Client: The target is transcription elongation factor SPT4 from Ceraceosorus: MSLKKEGKALRACKGCLFLQKGSEFMAKGCPNCEDVLQMQQSRDAVEDYTTTQFEGGAAIISPRESWVARFMRLDRKIPGMYAMSCSAKLPAEKQAQLDGTA
The starting binder is: NLNFNYKLSPEEVEKMFKDLKKAMKEAKKLIKKYKKLGIKLELMLFIGEKNPFAAFIRDKNGNIKQVFKAKSAKKLMKKAKKYFKKLAQ

The two are predicted to dock like this:
């Protein structure tokens, strides 16, 4: 099986900043963006739509009541760990699809 | 601070996030235990700072009542728990 370091690296979803291991994106997809980004069991989607280049972290427990979540526009997303920012962007089509369905 | 992750090893960063995840579980229990206070608790990790673990505590209206910073998630949660206990007395 993959080495701990290779399968354990944290990645941030480019669509919602959710943080989890790449293997978890592969197994479960993105908890917020899966309808559009379809990462589950897709190595290409995980590589394209997540990044290891992210800054900071936040643990969001109650997104709708969270000042941090509202500032990061995560108030309608699931609780969890999130990167505070990343510079990597989704393809414009995917970003528009996420923005349109919100 | 665009280069937060460049000065720390991947293993050090991974450990800080593992510790943040454990603190998140503790924070969920703390919020549930003291739900009647209506106080919100948010945890943040500022990688590269001297005291990178932060807890933001707000009242029902969203106003900041207290901020704690600490070198470790464990120390941070000790401060947060003590604060919640004082408010409940």
């Amino acid at each position: 099986m993959s080495l701990k370091k290779e399968g354990k690296a944290l990645r941030a979803c480019k669509g919602c900043l959710f943080l989890q291991k790449g293997s978890e994106f592969m197994a479960k997809g993105c908890p917020n963006c899966e309808d559009v980004l379809q990462m589950q069991q897709s190595r290409d989607a995980v590589e394209d739509y997540t990044t290891t280049q992210f800054e900071g972290g936040a643990a969001i427990i109650s997104p709708r009541e969270s000042w941090v979540a509202r500032f990061m526009r995560l108030d309608r997303k699931i609780p969890g760990m999130y990167a505070m920012s990343c510079s990597a962007k989704l393809p414009a089509e995917k970003q528009a699809q996420l923005d349109g369905t919100a | 601070n665009l280069n937060f992750n460049y000065k720390l090893s991947p293993e050090e960063v991974e450990k800080m996030f593992k510790d943040l995840k454990k603190a998140m579980k503790e924070a969920k229990k703390l919020i549930k235990k003291y739900k009647k206070l209506g106080i919100k608790l948010e945890l943040m990790l500022f990688i590269g700072e001297k005291n990178p673990f932060a807890a933001f505590i707000r009242d029902k209206n969203g106003n900041i009542k207290q901020v704690f910073k600490a070198k470790s998630a464990k120390k941070l949660m000790k401060k947060a728990k003590k604060y919640f206990k004082k408010l409940a007395q």

Consultant: All structures and binding outcomes here are predictions from modelled interfaces, not measurements.

Client: Does F4→R leave the binder's predicted affinity intact?

Consultant: Yes, predicted affinity is about the same. Binder position 4 lies in a loop and has no lasting contact with the target as either phenylalanine or arginine, which probably explains the tolerance. Elsewhere, binder L43 stops packing against target A59. The starting sequence remains the working design.

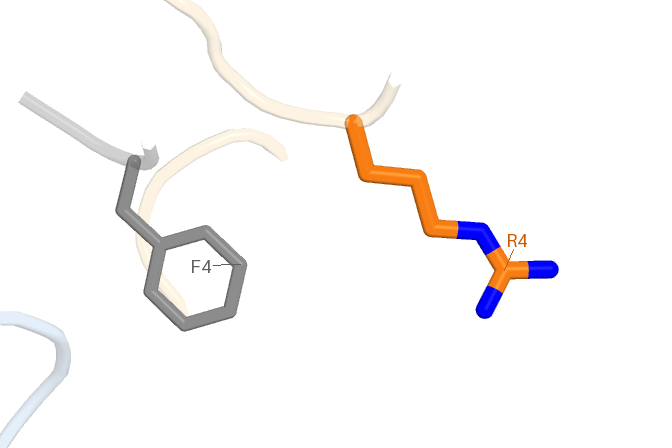
F4→R with the old binder overlaid on the new pose, the old side chain gray and the new orange; target residues, blue in these close-ups, are too distant to appear. Only one of the repeated predictions is pictured each time, with dashes for its possible hydrogen bonds; the text follows the consensus of the predictions, so the two can differ.

Client: Characterise the predicted effect of K40→D with E42→N.

Consultant: Unfavourable: predicted binding suffers, and the mutant cannot be placed reliably. Both positions are on the binder's first strand. K40 rests against target E65 and hydrogen-bonds to its backbone, while E42 hydrogen-bonds to target S66 and the backbone of W67 and V68. Aspartate may repel E65, and the shorter, neutral asparagine may miss those bonds, but the two effects cannot be separated.

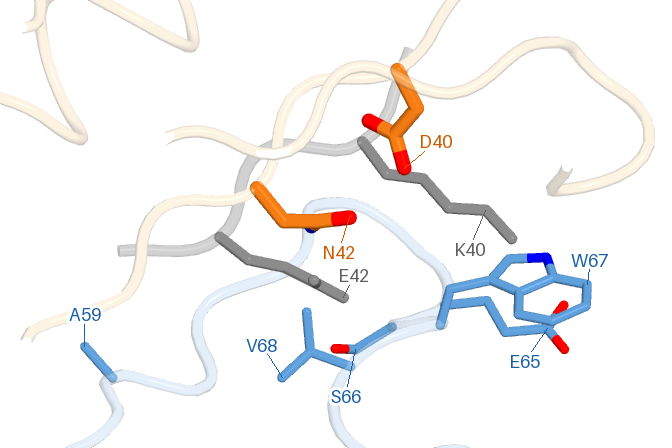
K40→D and E42→N beside target E65, S66, W67 and V68.

Client: Does the F17→L mutant enhance predicted binding?

Consultant: No, it reduces predicted binding. F17, on the binder's first helix, nestles against target L10, L19, F54, G56 and G57. With leucine, no dependable pose emerges. Leucine is still hydrophobic, so I infer that this patch needs the reach and flat face of a ring.

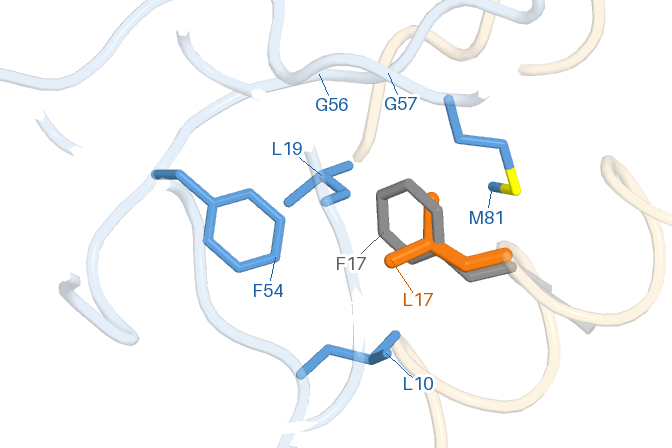
F17→L among target L10, L19, F54, G56, G57 and M81.

Client: Tell me whether L20→Y with L45→I improves computed affinity.

Consultant: No, computed affinity drops, and the docking becomes uncertain. Binder L20, on the first helix, touches target M81. Binder L45, on the first strand, lies against target G57 and pairs with it backbone to backbone. Tyrosine might bury a hydroxyl without a partner, or isoleucine's branch near the backbone might crowd the pairing.

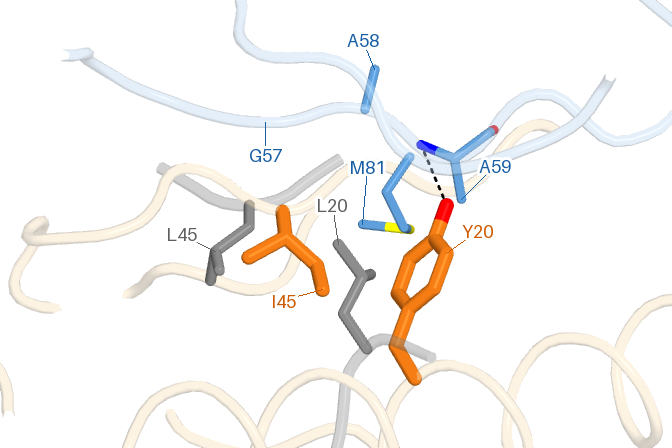
L20→Y and L45→I near target G57, A58, A59 and M81.

Client: Should I prioritize K40→L with E42→L when choosing binders to make?

Consultant: No, deprioritize it; predicted binding falls, with no trustworthy pose. Leucine side chains cannot form the hydrogen bonds that binder K40 and E42 make with the target stretch from E65 to V68. Greasy contact alone seems a poor replacement, though the trouble could lie at just one of the positions.

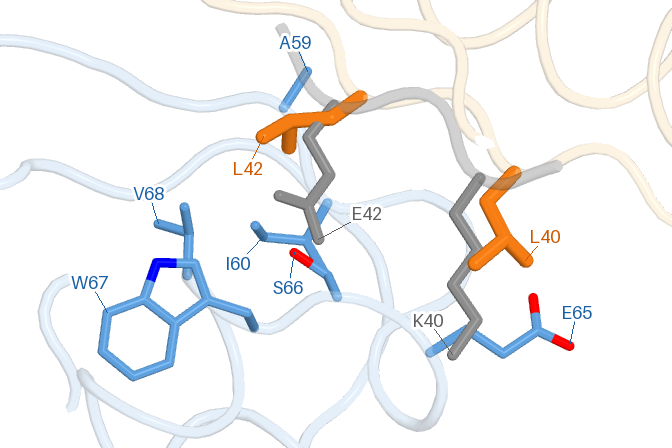
K40→L and E42→L alongside target E65, S66, W67 and V68.

Client: Is predicted affinity intact after M24→Q with E42→K?

Consultant: No, predicted affinity drops, and the binder's placement is unresolved. M24, on its first helix, leans on target A59 and G80, a nonpolar surface that may suit glutamine poorly. Lysine at binder position 42 cannot accept hydrogen bonds from backbone NH groups as glutamate can. Either could be responsible, and the starting sequence is still the working design.

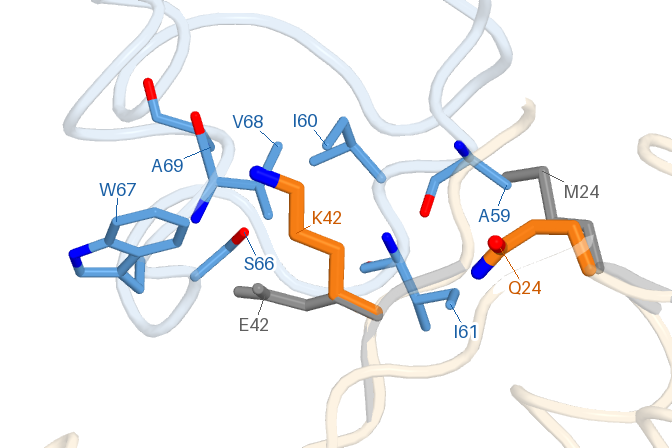
M24→Q and E42→K overlaid on the earlier pose, near target A59, I61, S66, W67 and V68.

Client: How would you characterise the modelled effect of L20→F?

Consultant: Favourable: modelled binding improves. Where the binder's leucine reaches only target M81, phenylalanine also covers G57, A58 and A59. Those small residues leave the target strand exposed, and a broad ring plausibly fills the space above it. That appears to outweigh the loss of packing between binder K21 and target M81, and between binder L43 and target A59. This mutant becomes the working design.

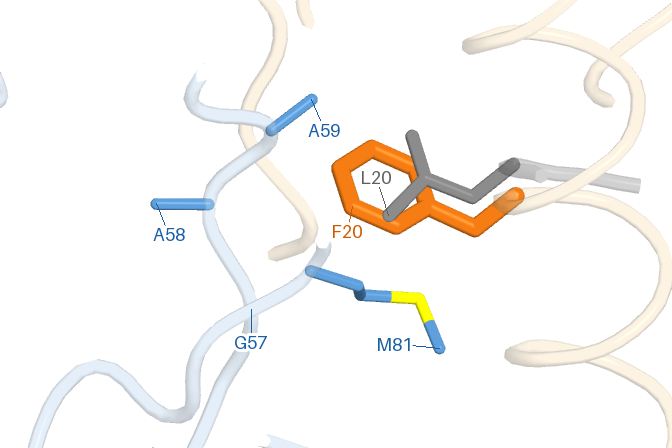
L20→F against target G57, A58, A59 and M81.

Client: Does L43→Q with F46→S enhance predicted binding?

Consultant: No, it greatly reduces predicted binding and leaves no credible pose. On the binder's first strand, L43 forms a backbone hydrogen bond with target A59, and F46 sits against target M84. Glutamine keeps the same backbone atoms, so the likelier problem is lost hydrophobic support at one or both positions.

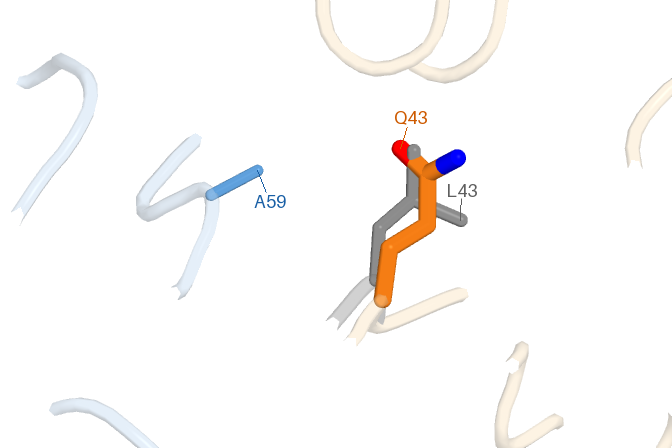
L43→Q overlaid on the earlier pose, beside target A59.

Client: Could you say whether K28→W improves computed affinity?

Consultant: No, computed affinity drops sharply. K28, on the binder's first helix, lies against target I61, presumably through the carbon part of its side chain. The mutant has no reliable arrangement on the target. A rigid, bulky indole may not fit where a slender lysine can bend.

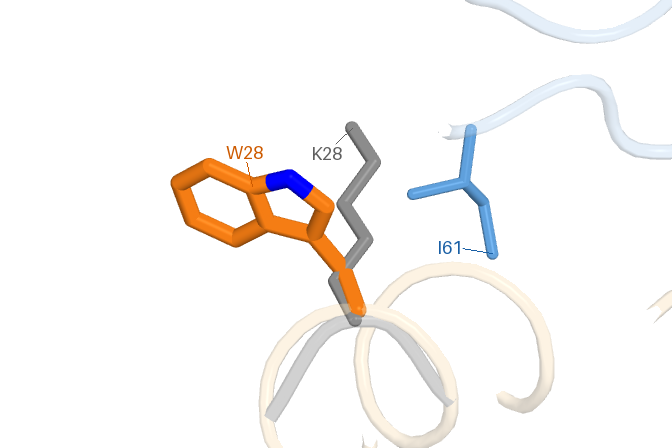
K28→W next to target I61.

Client: Should F46→K be a priority?

Consultant: No, deprioritize it; predicted binding falls steeply, and the pose is uncertain. This time the binder ring that meets target M84 is replaced on its own. Aromatic rings pack well with methionine, so losing that partnership could explain both this result and the earlier one involving serine.

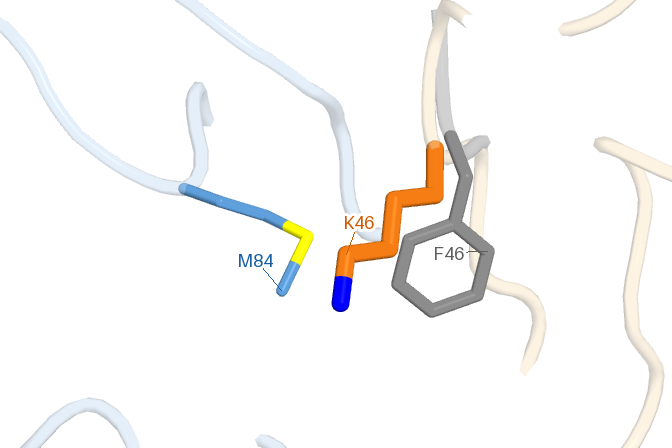
F46→K beside target M84.

Client: Does M24→L with I47→V preserve predicted affinity?

Consultant: No, predicted affinity is far lower, with no convincing pose. In the working design, M24 fits against target A59, I61 and G80, while binder I47, in a loop, only grazes target G56. Branched leucine may fit less well than flexible methionine, but shortening I47 could also matter, even though both changes look conservative.

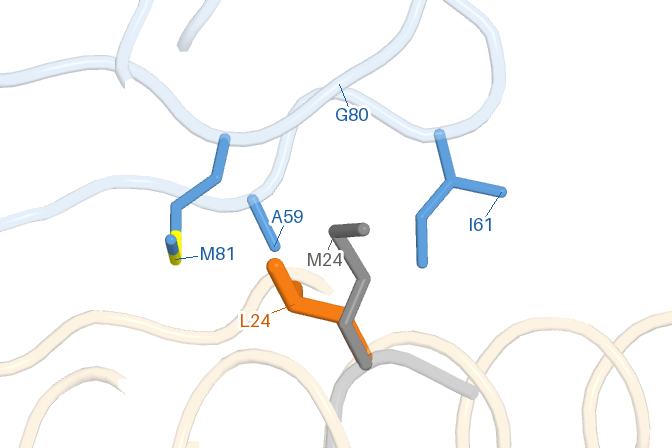
M24→L overlaid on the earlier pose, among target A59, I61, G80 and M81.

Client: Characterise what L2→Y does to modelled binding.

Consultant: Neutral: modelled binding is essentially unaltered. L2, in the loop at the start of the binder, has no persistent target contact, and tyrosine merely brushes target E55. That is probably too peripheral to count. The working design still carries only L20→F.

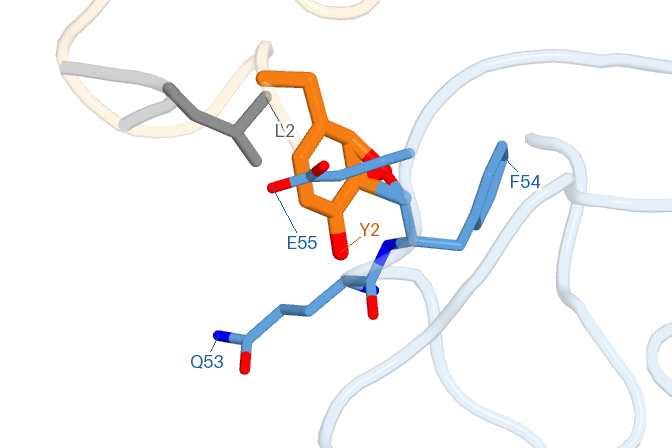
L2→Y near target Q53, F54 and E55.

Client: Does the mutant with K40→V and M44→L enhance predicted binding?

Consultant: Yes, it enhances predicted binding. Binder K40 gives up the salt bridge it has with target E65 in the working design, and valine only skims that residue. Along the same strand, binder M44 contacts target V68 and M84, whereas leucine contacts A58 and V68. Leucine may seat more snugly, and valine generally favours strands, but neither can take sole credit. Both join the working design. Since lysine is dispensable here, suspicion for the earlier losses at positions 40 and 42 shifts toward replacing E42.

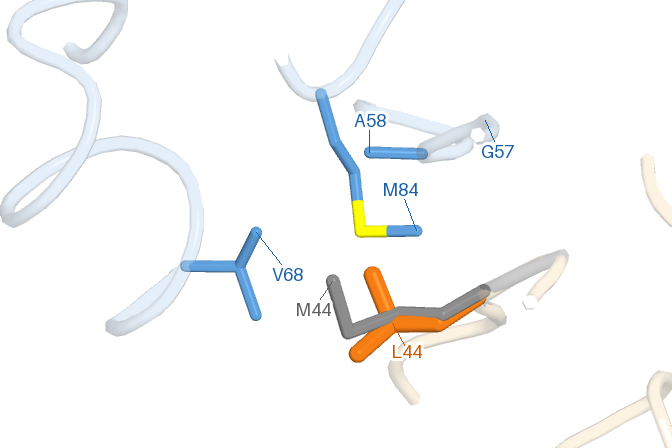
M44→L among target G57, A58, V68 and M84.

Client: I'd like to know whether F17→W improves computed affinity.

Consultant: No, computed affinity drops a long way. Tryptophan touches the same target residues as the binder's phenylalanine now does: L10, L19, F54, G56, G57 and M81. However, binder L45 no longer packs against target G57. The larger ring may wedge the neighbouring strands out of their close fit, which suggests the site has a size limit.

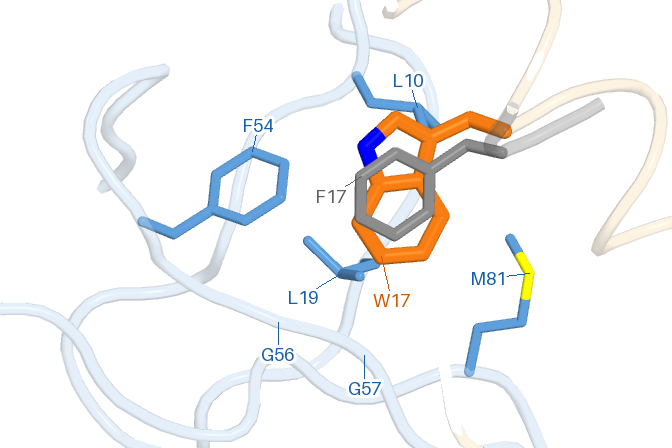
F17→W among target L10, L19, F54, G56, G57 and M81.

Client: Should I prioritize N61→P?

Consultant: Yes, prioritize it; predicted binding rises. This binder loop position makes only glancing contact with target W67 before and after, although binder F4 newly settles against target E55. The local contacts do not explain the gain; proline may stiffen the loop in a useful shape. The working design takes it on.

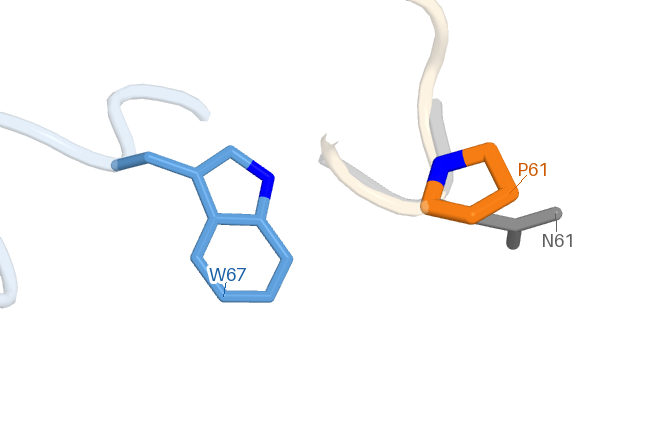
N61→P near target W67.

Client: Do F17→Y and F84→Y together leave predicted affinity intact?

Consultant: Predicted affinity actually increases. Tyrosine at binder position 17 keeps the packing with target L10, L19, F54, G56 and M81, loses it with G57, and adds a hydrogen bond to the backbone of G56. Binder F4 also lets go of target E55. Position 84, on the binder's second helix, stays clear of the target either way. The new bond from a similarly sized ring is a tempting explanation, but it is not isolated. Both substitutions enter the working design.

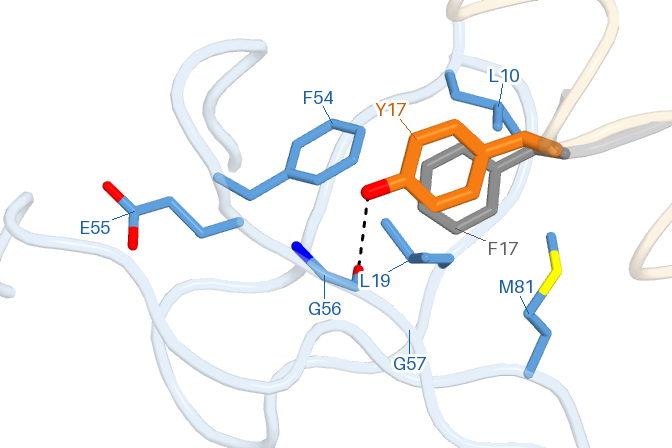
F17→Y with target L10, L19, F54, G56 and M81.

Client: What is the modelled effect of F20→M with A27→W?

Consultant: Strongly unfavourable: modelled binding suffers badly. Methionine at binder position 20 keeps target M81 but abandons G57, A58 and A59. Further along the helix, tryptophan presses on target I61, which alanine hardly reaches. Binder M24 loses I61, and binder K60 loses a salt bridge with target E65, though binder K21 gains one with target E24. Uncovering the target strand probably hurts, and tryptophan may add crowding.

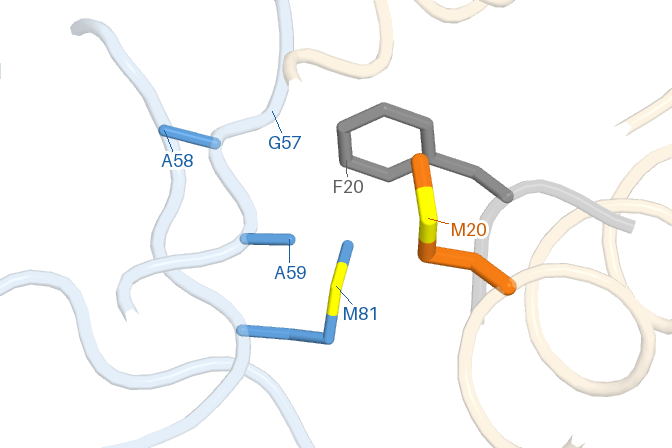
F20→M by target G57, A58, A59 and M81.

Client: Does Y34→F enhance predicted binding?

Consultant: No, it reduces predicted binding severely, and the mutant finds no dependable pose. Y34, on the binder's first helix, has no regular contact with the target, so interface contacts cannot account for this. Its hydroxyl might help hold the binder's own fold.

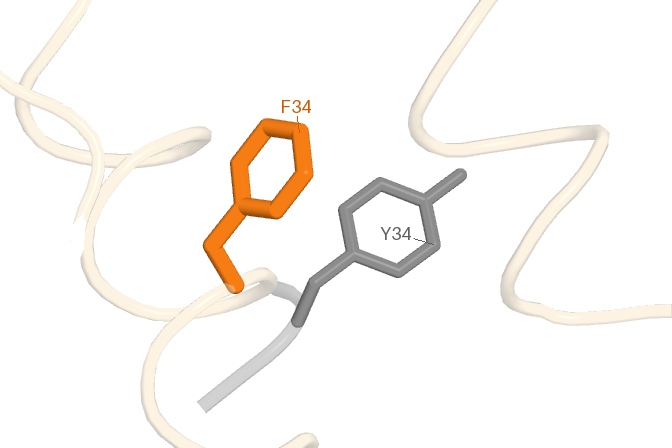
Y34→F overlaid on the earlier pose, with no target residue near enough to draw.

Client: Tell me whether F20→Y with L45→I improves computed affinity.

Consultant: No, computed affinity plunges, and the binding geometry is unclear. Binder F20 covers target G57, A58, A59 and M81, where a hydroxyl might be unwelcome, and isoleucine might disturb binder L45's backbone pairing with G57. As before, these substitutions come together, so neither can be singled out.

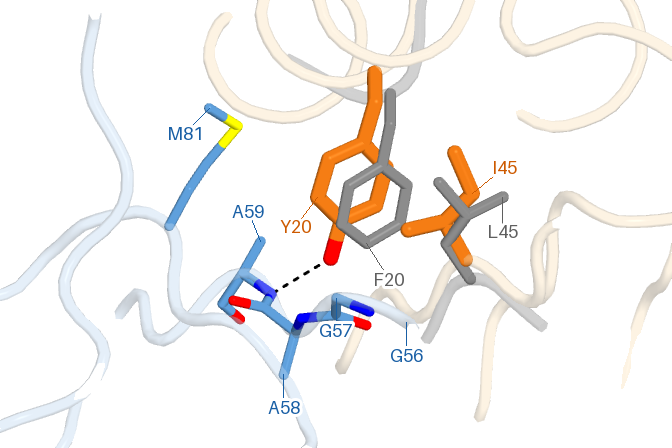
F20→Y and L45→I near target G56, G57, A58, A59 and M81.

Client: Which design comes out best overall?

Consultant: The working design with F17→Y, L20→F, K40→V, M44→L, N61→P and F84→Y. It has a confidently modelled interface and is predicted to bind far better than the start.
Its sequence is: NLNFNYKLSPEEVEKMYKDFKKAMKEAKKLIKKYKKLGIVLELLLFIGEKNPFAAFIRDKPGNIKQVFKAKSAKKLMKKAKKYYKKLAQ

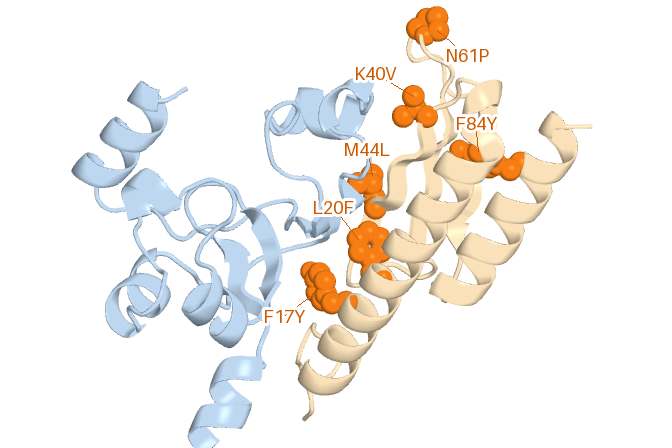
The whole final complex, with the target pale blue, the binder pale orange and the side chains that differ from the start as orange spheres.

Client: What does this target want from a binder?

Consultant: The predictions favor a strand that pairs with the target's own, with a helix covering the nonpolar surface beside it. Binder L43 and L45 supply backbone hydrogen bonds to target A59 and G57. Hydrophobic L44 and F46 meet target M84, with L44 also reaching A58 and V68.

On the helix, they favor a single aromatic ring at position 17 for the patch around target L10, L19 and F54, with tyrosine able to bond to the G56 backbone. Position 20 suits phenylalanine, spread over target G57 to A59 and M81. Flexible M24, slender K28 and hydrophobic I31 gather around target I61.

At the polar end, the models favor keeping binder E42 as a hydrogen-bond acceptor for target S66 and the W67 and V68 backbone, although it is never changed alone. Binder R58 lies against W67, and position 40 can be valine, with binder K60 providing the salt bridge to target E65. Proline is favored in the binder loop at 61.

The predictions argue against leucine or tryptophan at binder position 17, tryptophan at 28, lysine at 46, and tyrosine at 20 combined with isoleucine at 45. They also favor keeping Y34, even though it has no steady hold on the target.